Biochemist: The target is the Rap1a immunity protein domain-containing protein from Vibrio agarilyticus, possibly just one domain of it: MLLMLSFSVQAEYTKDDESICVAGRTAAGLIMHYRQQGESAQDLFDYFGSVDVPKSVKSIYIKLVEQAYKLPKVSNLEYKEMAISQFEERTYALCKEQRSK

The starting minibinder is: MKSSSKDKIKVFILLMLFLPLLKKFSKGKNSDIDRYYKRRIKAIFESLDLEELEEIGKEMVEIYKKIEAEAA

Backbone model:
């Protein structure tokens, strides 16, 4: 009755969710860009480990770095651009899926 | 409702970390990539509700100061 209407509201994808997922997509693209440029994963981890920000934000960036560095670095510029775009789209799709449940 | 000031703070902090990150890892200040990502970050800021921005702006200023100090 009251519990089902008030507390069982299904998660819906809001404008705030879109803002988070767009921000996540942008972060993913930049991180993959540095991966494709040959930047050290450890340098990125050191940076995010040193900033004094909420852990929930820090963990987003650290996870993106981990995921980006599991994917191959490619030598061809067009393939680098595809790797960046594909990582962006993957990140955005996963974010939308998670925040729609 | 899932809309909350914590989600908006999270978006702001995510975006604010881009600027020191760009500063630390960019090879040139005027590269096409830097401008592309700065433009995308600006667009996200402009899409936010201005009234909600004002409510969290004081907290964001404090967080931004800490991020800038640590990125230097």

Where do they meet?

Structural biologist: On a largely helical face of the target. The binder's first helix covers a hydrophobic stretch that includes target L30, Y47, F48, V57 and Y61, while its second lies by target V22, T26, H33 and E88. All structures here are computed rather than measured, as is every verdict on whether binding rises, falls or holds. Each round is compared with the reference, the best design so far.

Biochemist: What does S4H do, early in the first helix?

Structural biologist: It is predicted to diminish binding. Binder S4 only grazes target D16, yet with histidine the complex cannot be placed reliably. So faint a contact does not explain the loss.

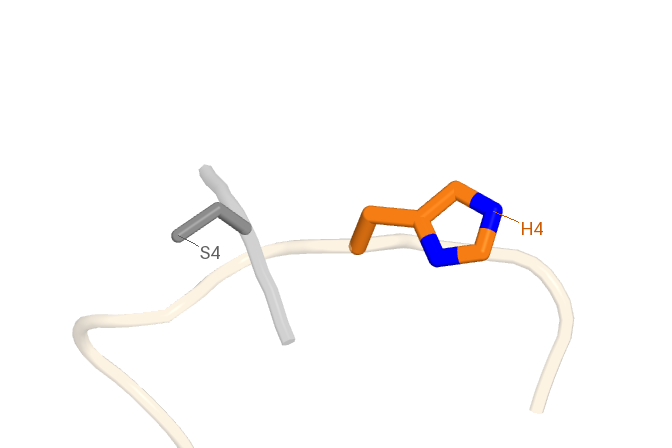
Binder S4H overlaid on the earlier pose with no target residue near enough to draw, in close-up colours of gray for old side chains, orange for new and blue for the target. In every panel, a dashed line is a polar contact in that particular model; a bond that most other predictions lack is treated as absent in the text.

Biochemist: And L14K, in the same helix?

Structural biologist: The prediction is diminished binding. Binder L14 nestles against target V57, I60 and Y61, and its backbone hydrogen-bonds to Y61. Lysine yields no trustworthy pose, probably because burying a charge in that greasy patch is costly.

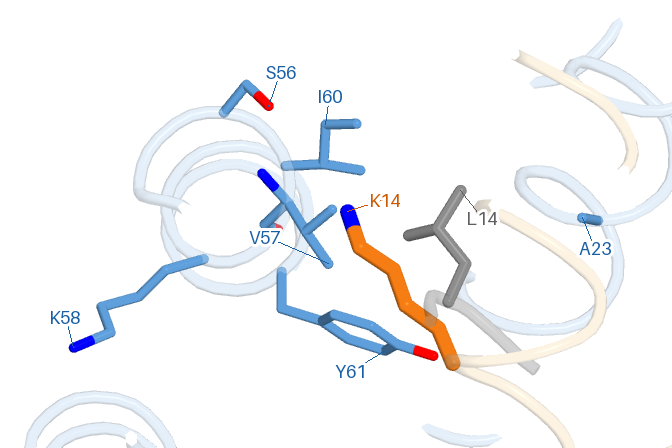
Binder L14K overlaid on the earlier pose, with target A23, V57, I60 and Y61.

Biochemist: How about L48H, in the loop after the second helix?

Structural biologist: This too is predicted to diminish binding. The leucine just brushes target S19, so the contacts say little about why the histidine variant's placement becomes uncertain.

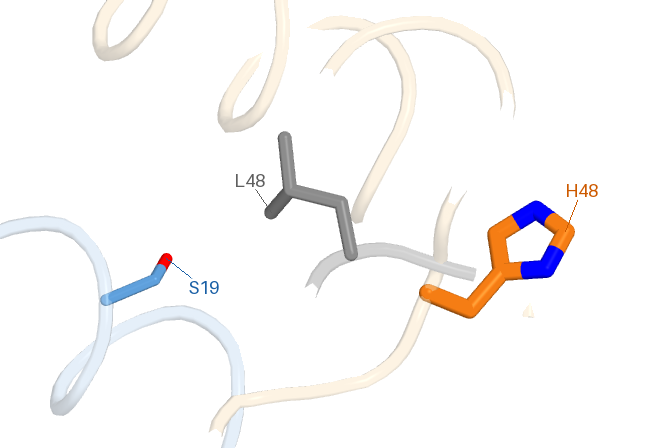
Binder L48H beside target S19.

Biochemist: What about K8N+I41S, one substitution in each of those helices?

Structural biologist: Together they diminish predicted binding. Binder K8 forms a salt bridge with target D16, I41 skims target T26, and the variant has no dependable pose. Losing the charge pair or the isoleucine's bulk could be responsible.

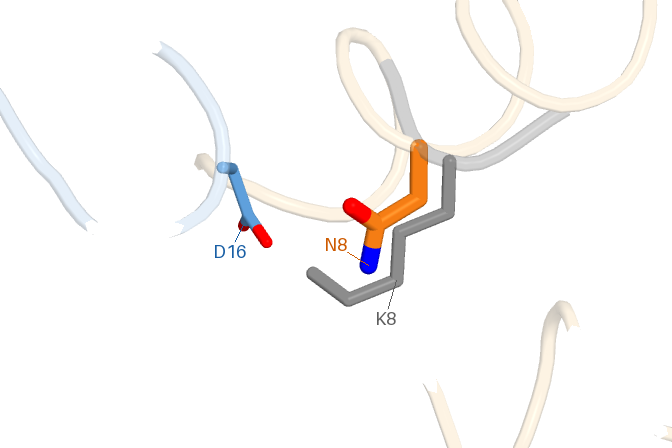
Binder K8N beside target D16.

Biochemist: And L21G+Y37F?

Structural biologist: Binding is predicted to diminish. Binder L21 sits among target L30, Y34, Y47 and F48. Binder Y37 lies over target T26, G29 and L30, hydrogen-bonding to E88 and the backbone of G29 and L30. The variant finds no clear pose. Glycine removes a well-packed side chain and tends to loosen helices, making it a suspect, though this pair cannot settle the blame.

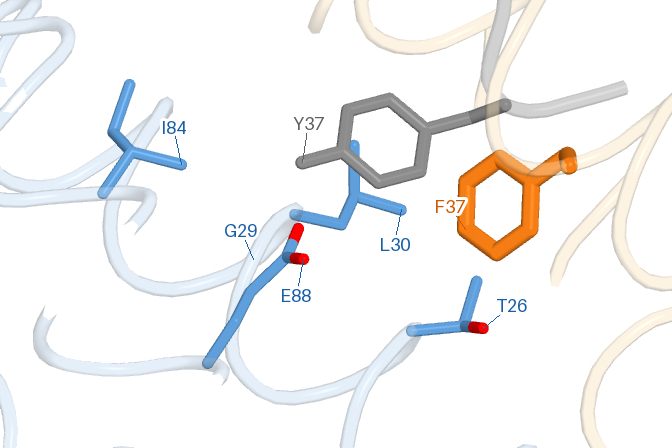
Binder Y37F overlaid on the earlier pose, with target T26, G29, L30 and E88.

Biochemist: What happens with Y37R alone?

Structural biologist: Arginine is predicted to diminish binding, leaving the docking uncertain. It could in principle pair with target E88, but a flexible, charged chain presumably replaces a flat ring poorly over target G29 and L30.

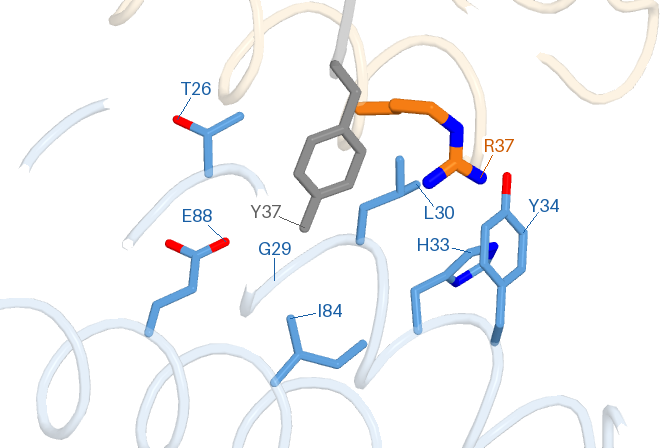
Binder Y37R overlaid on the earlier pose, with target T26, G29, L30 and E88.

Biochemist: Back in the first helix, D7V+I13Y?

Structural biologist: Predicted binding is essentially unchanged, so the starting design remains the reference. Valine gives up binder D7's salt bridge to target R99, keeps target I20 and also leans on D16. Tyrosine retains the isoleucine's contacts with target V53, P54 and V57, adding a backbone hydrogen bond to Y61. Gains and losses may cancel.

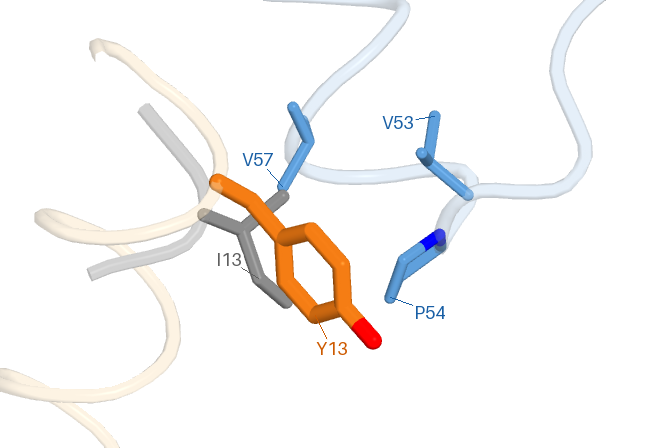
Binder I13Y with target V53, P54 and V57.

Biochemist: What comes of F18A+I33T?

Structural biologist: They are predicted to boost binding greatly, and this becomes the reference. Binder F18 presses against target T26, A27 and Y61, whereas alanine only grazes L30 and Y61. In the second helix, threonine keeps the isoleucine's contact with target H33, and neighbouring binder D34 gains a hydrogen bond to that histidine. Perhaps the phenyl ring crowds the interface, or threonine better suits a polar edge; neither substitution is tested alone.

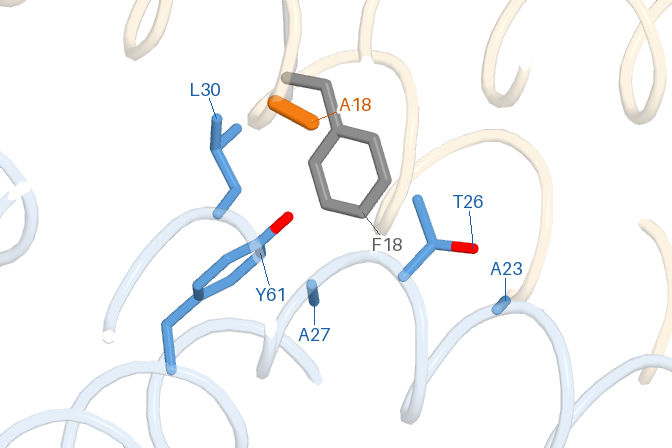
Binder F18A with target T26, A27, L30 and Y61.

Biochemist: Next, P20K in the first helix?

Structural biologist: It boosts predicted binding and is carried forward. Both residues have only marginal contact with target Y47, but binder A18 gains a backbone hydrogen bond to target Y61, and binder L21 reaches target I31. Proline lacks the amide hydrogen a helix needs, so replacing it plausibly lets this stretch settle better.

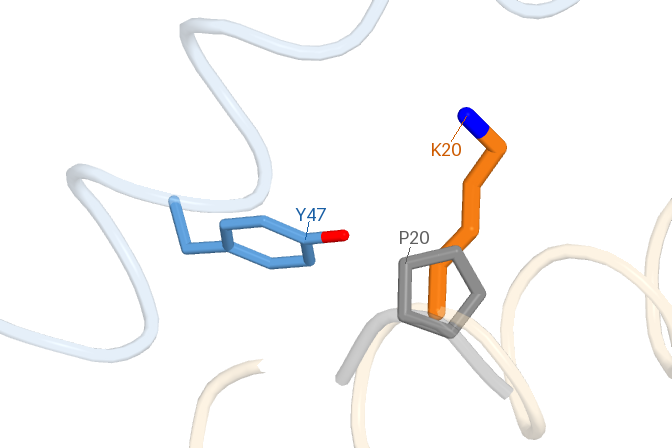
Binder P20K beside target Y47.

Biochemist: And I44E, in the second helix?

Structural biologist: Another boost is predicted, and the reference takes it on. Glutamate maintains the isoleucine's contact with target V22 and adds a hydrogen bond to target T26, although the new links to target I31 and H33 drop away. A side chain that reaches both V22 and T26 may be what helps.

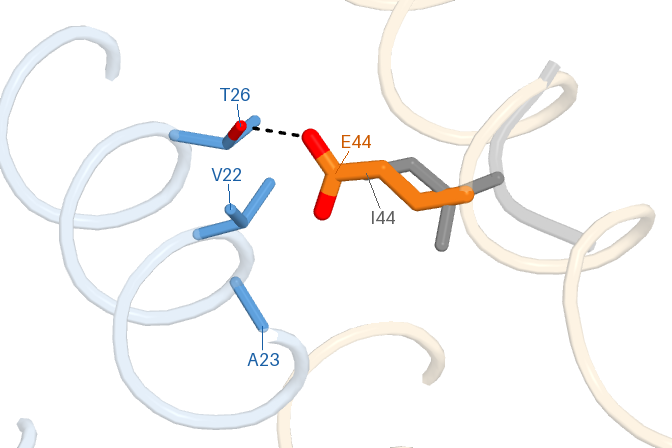
Binder I44E with target V22, A23 and T26.

Biochemist: What about R40T+I41K, nearby?

Structural biologist: That pair is predicted to diminish binding sharply, with no credible pose. Binder R40, despite lying near target R25, rests on and hydrogen-bonds to target T26 and forms a salt bridge with E88. Threonine is too short and uncharged to reproduce that. Lysine at binder 41, where isoleucine hardly meets T26, could also contribute.

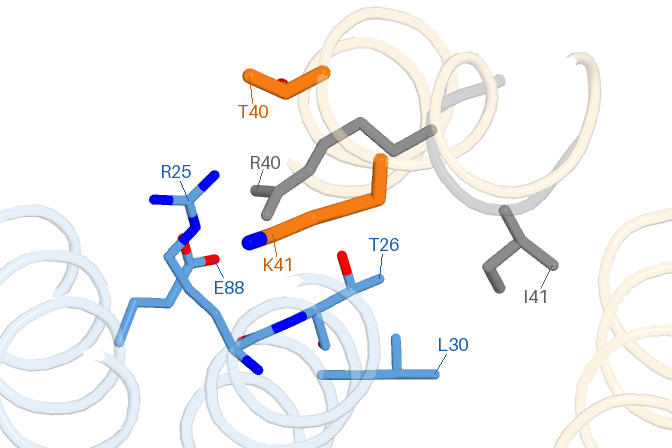
Binder R40T+I41K overlaid on the earlier pose, with target R25, T26, L30 and E88.

Biochemist: How does L14V+E44L fare?

Structural biologist: Binding is predicted to hold about level, and the reference stays. Valine keeps target A23, V57 and Y61 but falls short of I60. Leucine touches target V22 and T26 without the glutamate's hydrogen bond, suggesting that this bond is dispensable, at least in this combination.

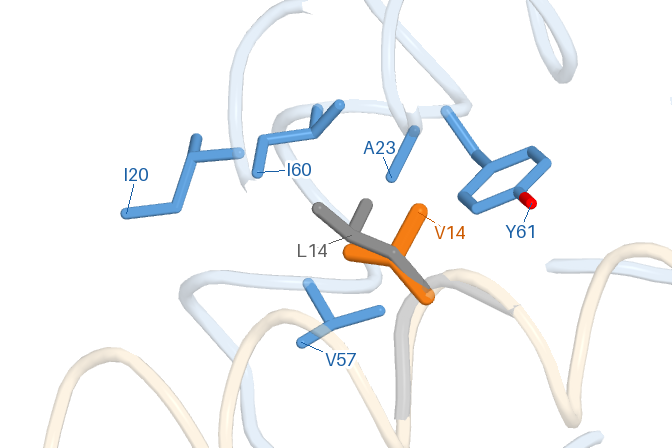
Binder L14V with target A23, V57, I60 and Y61.

Biochemist: And L14I by itself?

Structural biologist: It makes no clear difference to predicted binding and is not kept. Like valine, isoleucine loses target I60 while preserving A23, V57 and Y61. Hydrophobic character seems to matter more here than exact shape.

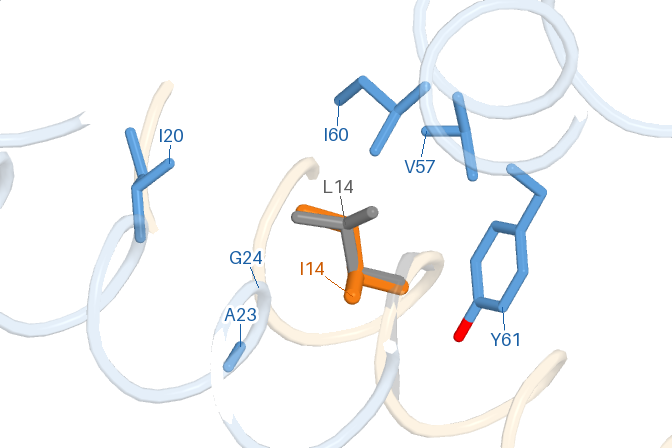
Binder L14I with target A23, V57, I60 and Y61.

Biochemist: What about L14E+F25P?

Structural biologist: Predicted binding diminishes steeply, and the complex cannot be positioned with confidence. Glutamate brings charge into the leucine's hydrophobic patch. Proline removes binder F25's broad contact with target Y34, E39, D43, L44 and Y47, and may distort the first helix. Either could be enough.

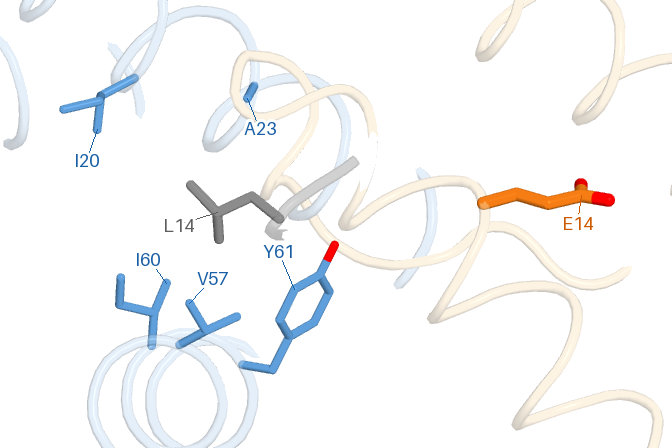
Binder L14E overlaid on the earlier pose, with target A23, V57, I60 and Y61.

Biochemist: And Y37F on its own?

Structural biologist: It is predicted to preserve binding, so the reference stands. Phenylalanine loses target T26 and the hydrogen bond to E88, but stays on G29 and L30 and picks up H33. The ring appears to count for more than the hydroxyl. That points toward L21G in the earlier pair, although the background differs.

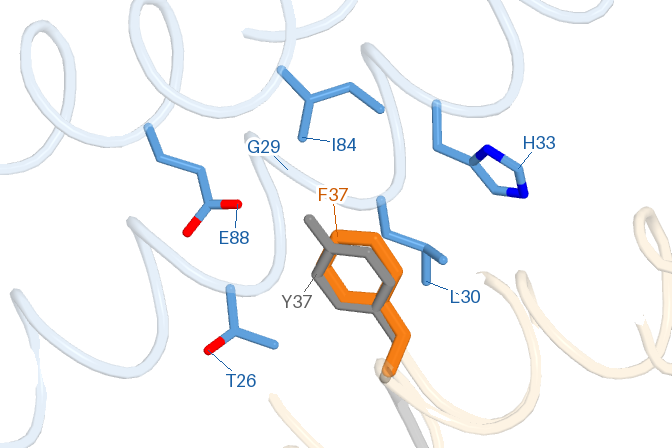
Binder Y37F with target G29, L30, H33 and E88.

Biochemist: What does V11T+L14I do?

Structural biologist: Predicted binding stays much the same, and the pair is not adopted. Threonine in the first helix keeps the valine's contact with target S19 but loses I20, and isoleucine again lets go of target I60. Both losses seem tolerable.

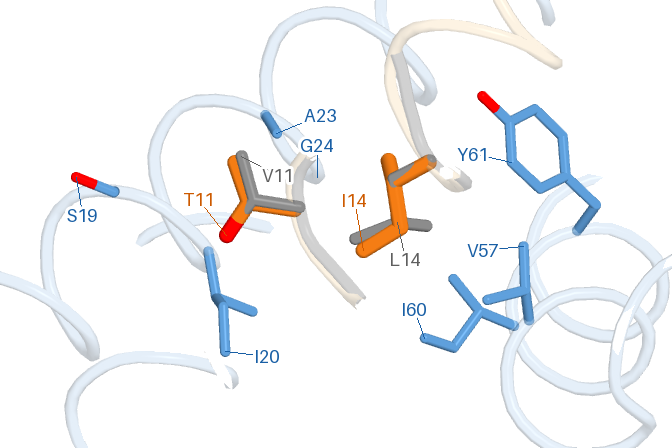
Binder V11T+L14I with target S19, I20, A23, V57, I60 and Y61.

Biochemist: Which design comes out best overall?

Structural biologist: The one carrying F18A+P20K+I33T+I44E, with a confidently modelled interface and predicted binding far above the start: MKSSSKDKIKVFILLMLALKLLKKFSKGKNSDTDRYYKRRIKAEFESLDLEELEEIGKEMVEIYKKIEAEAA

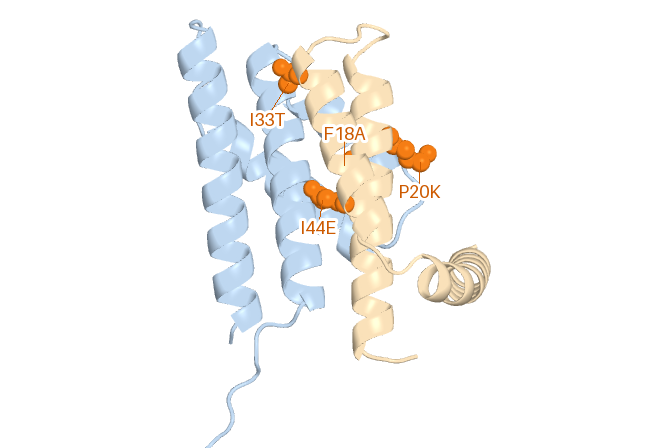
The final complex, with the target pale blue, the binder pale orange and the side chains that differ from the start as orange spheres.

Biochemist: So what does this target want from a binder?

Structural biologist: The predictions favor a first helix with a hydrophobic face: leucine, isoleucine or valine at binder 14 against target V57 and Y61, L21 against target L30, Y47 and F48, and F25 by target Y34 and L44. They favor lysine over proline at binder 20, and alanine at 18 together with threonine at 33.

On the second helix, they favor an aromatic ring at binder 37 over target G29 and L30, R40 paired with target E88, and glutamate, or possibly leucine, at binder 44 reaching target V22 and T26. Binder K8 supplies a salt bridge to target D16. The support for keeping K8, L21, F25 and R40 comes only from contacts and paired substitutions.

They disfavor charge at binder 14, arginine at 37, histidine at 4 or 48 and, more tentatively, glycine or proline along the first helix's binding face.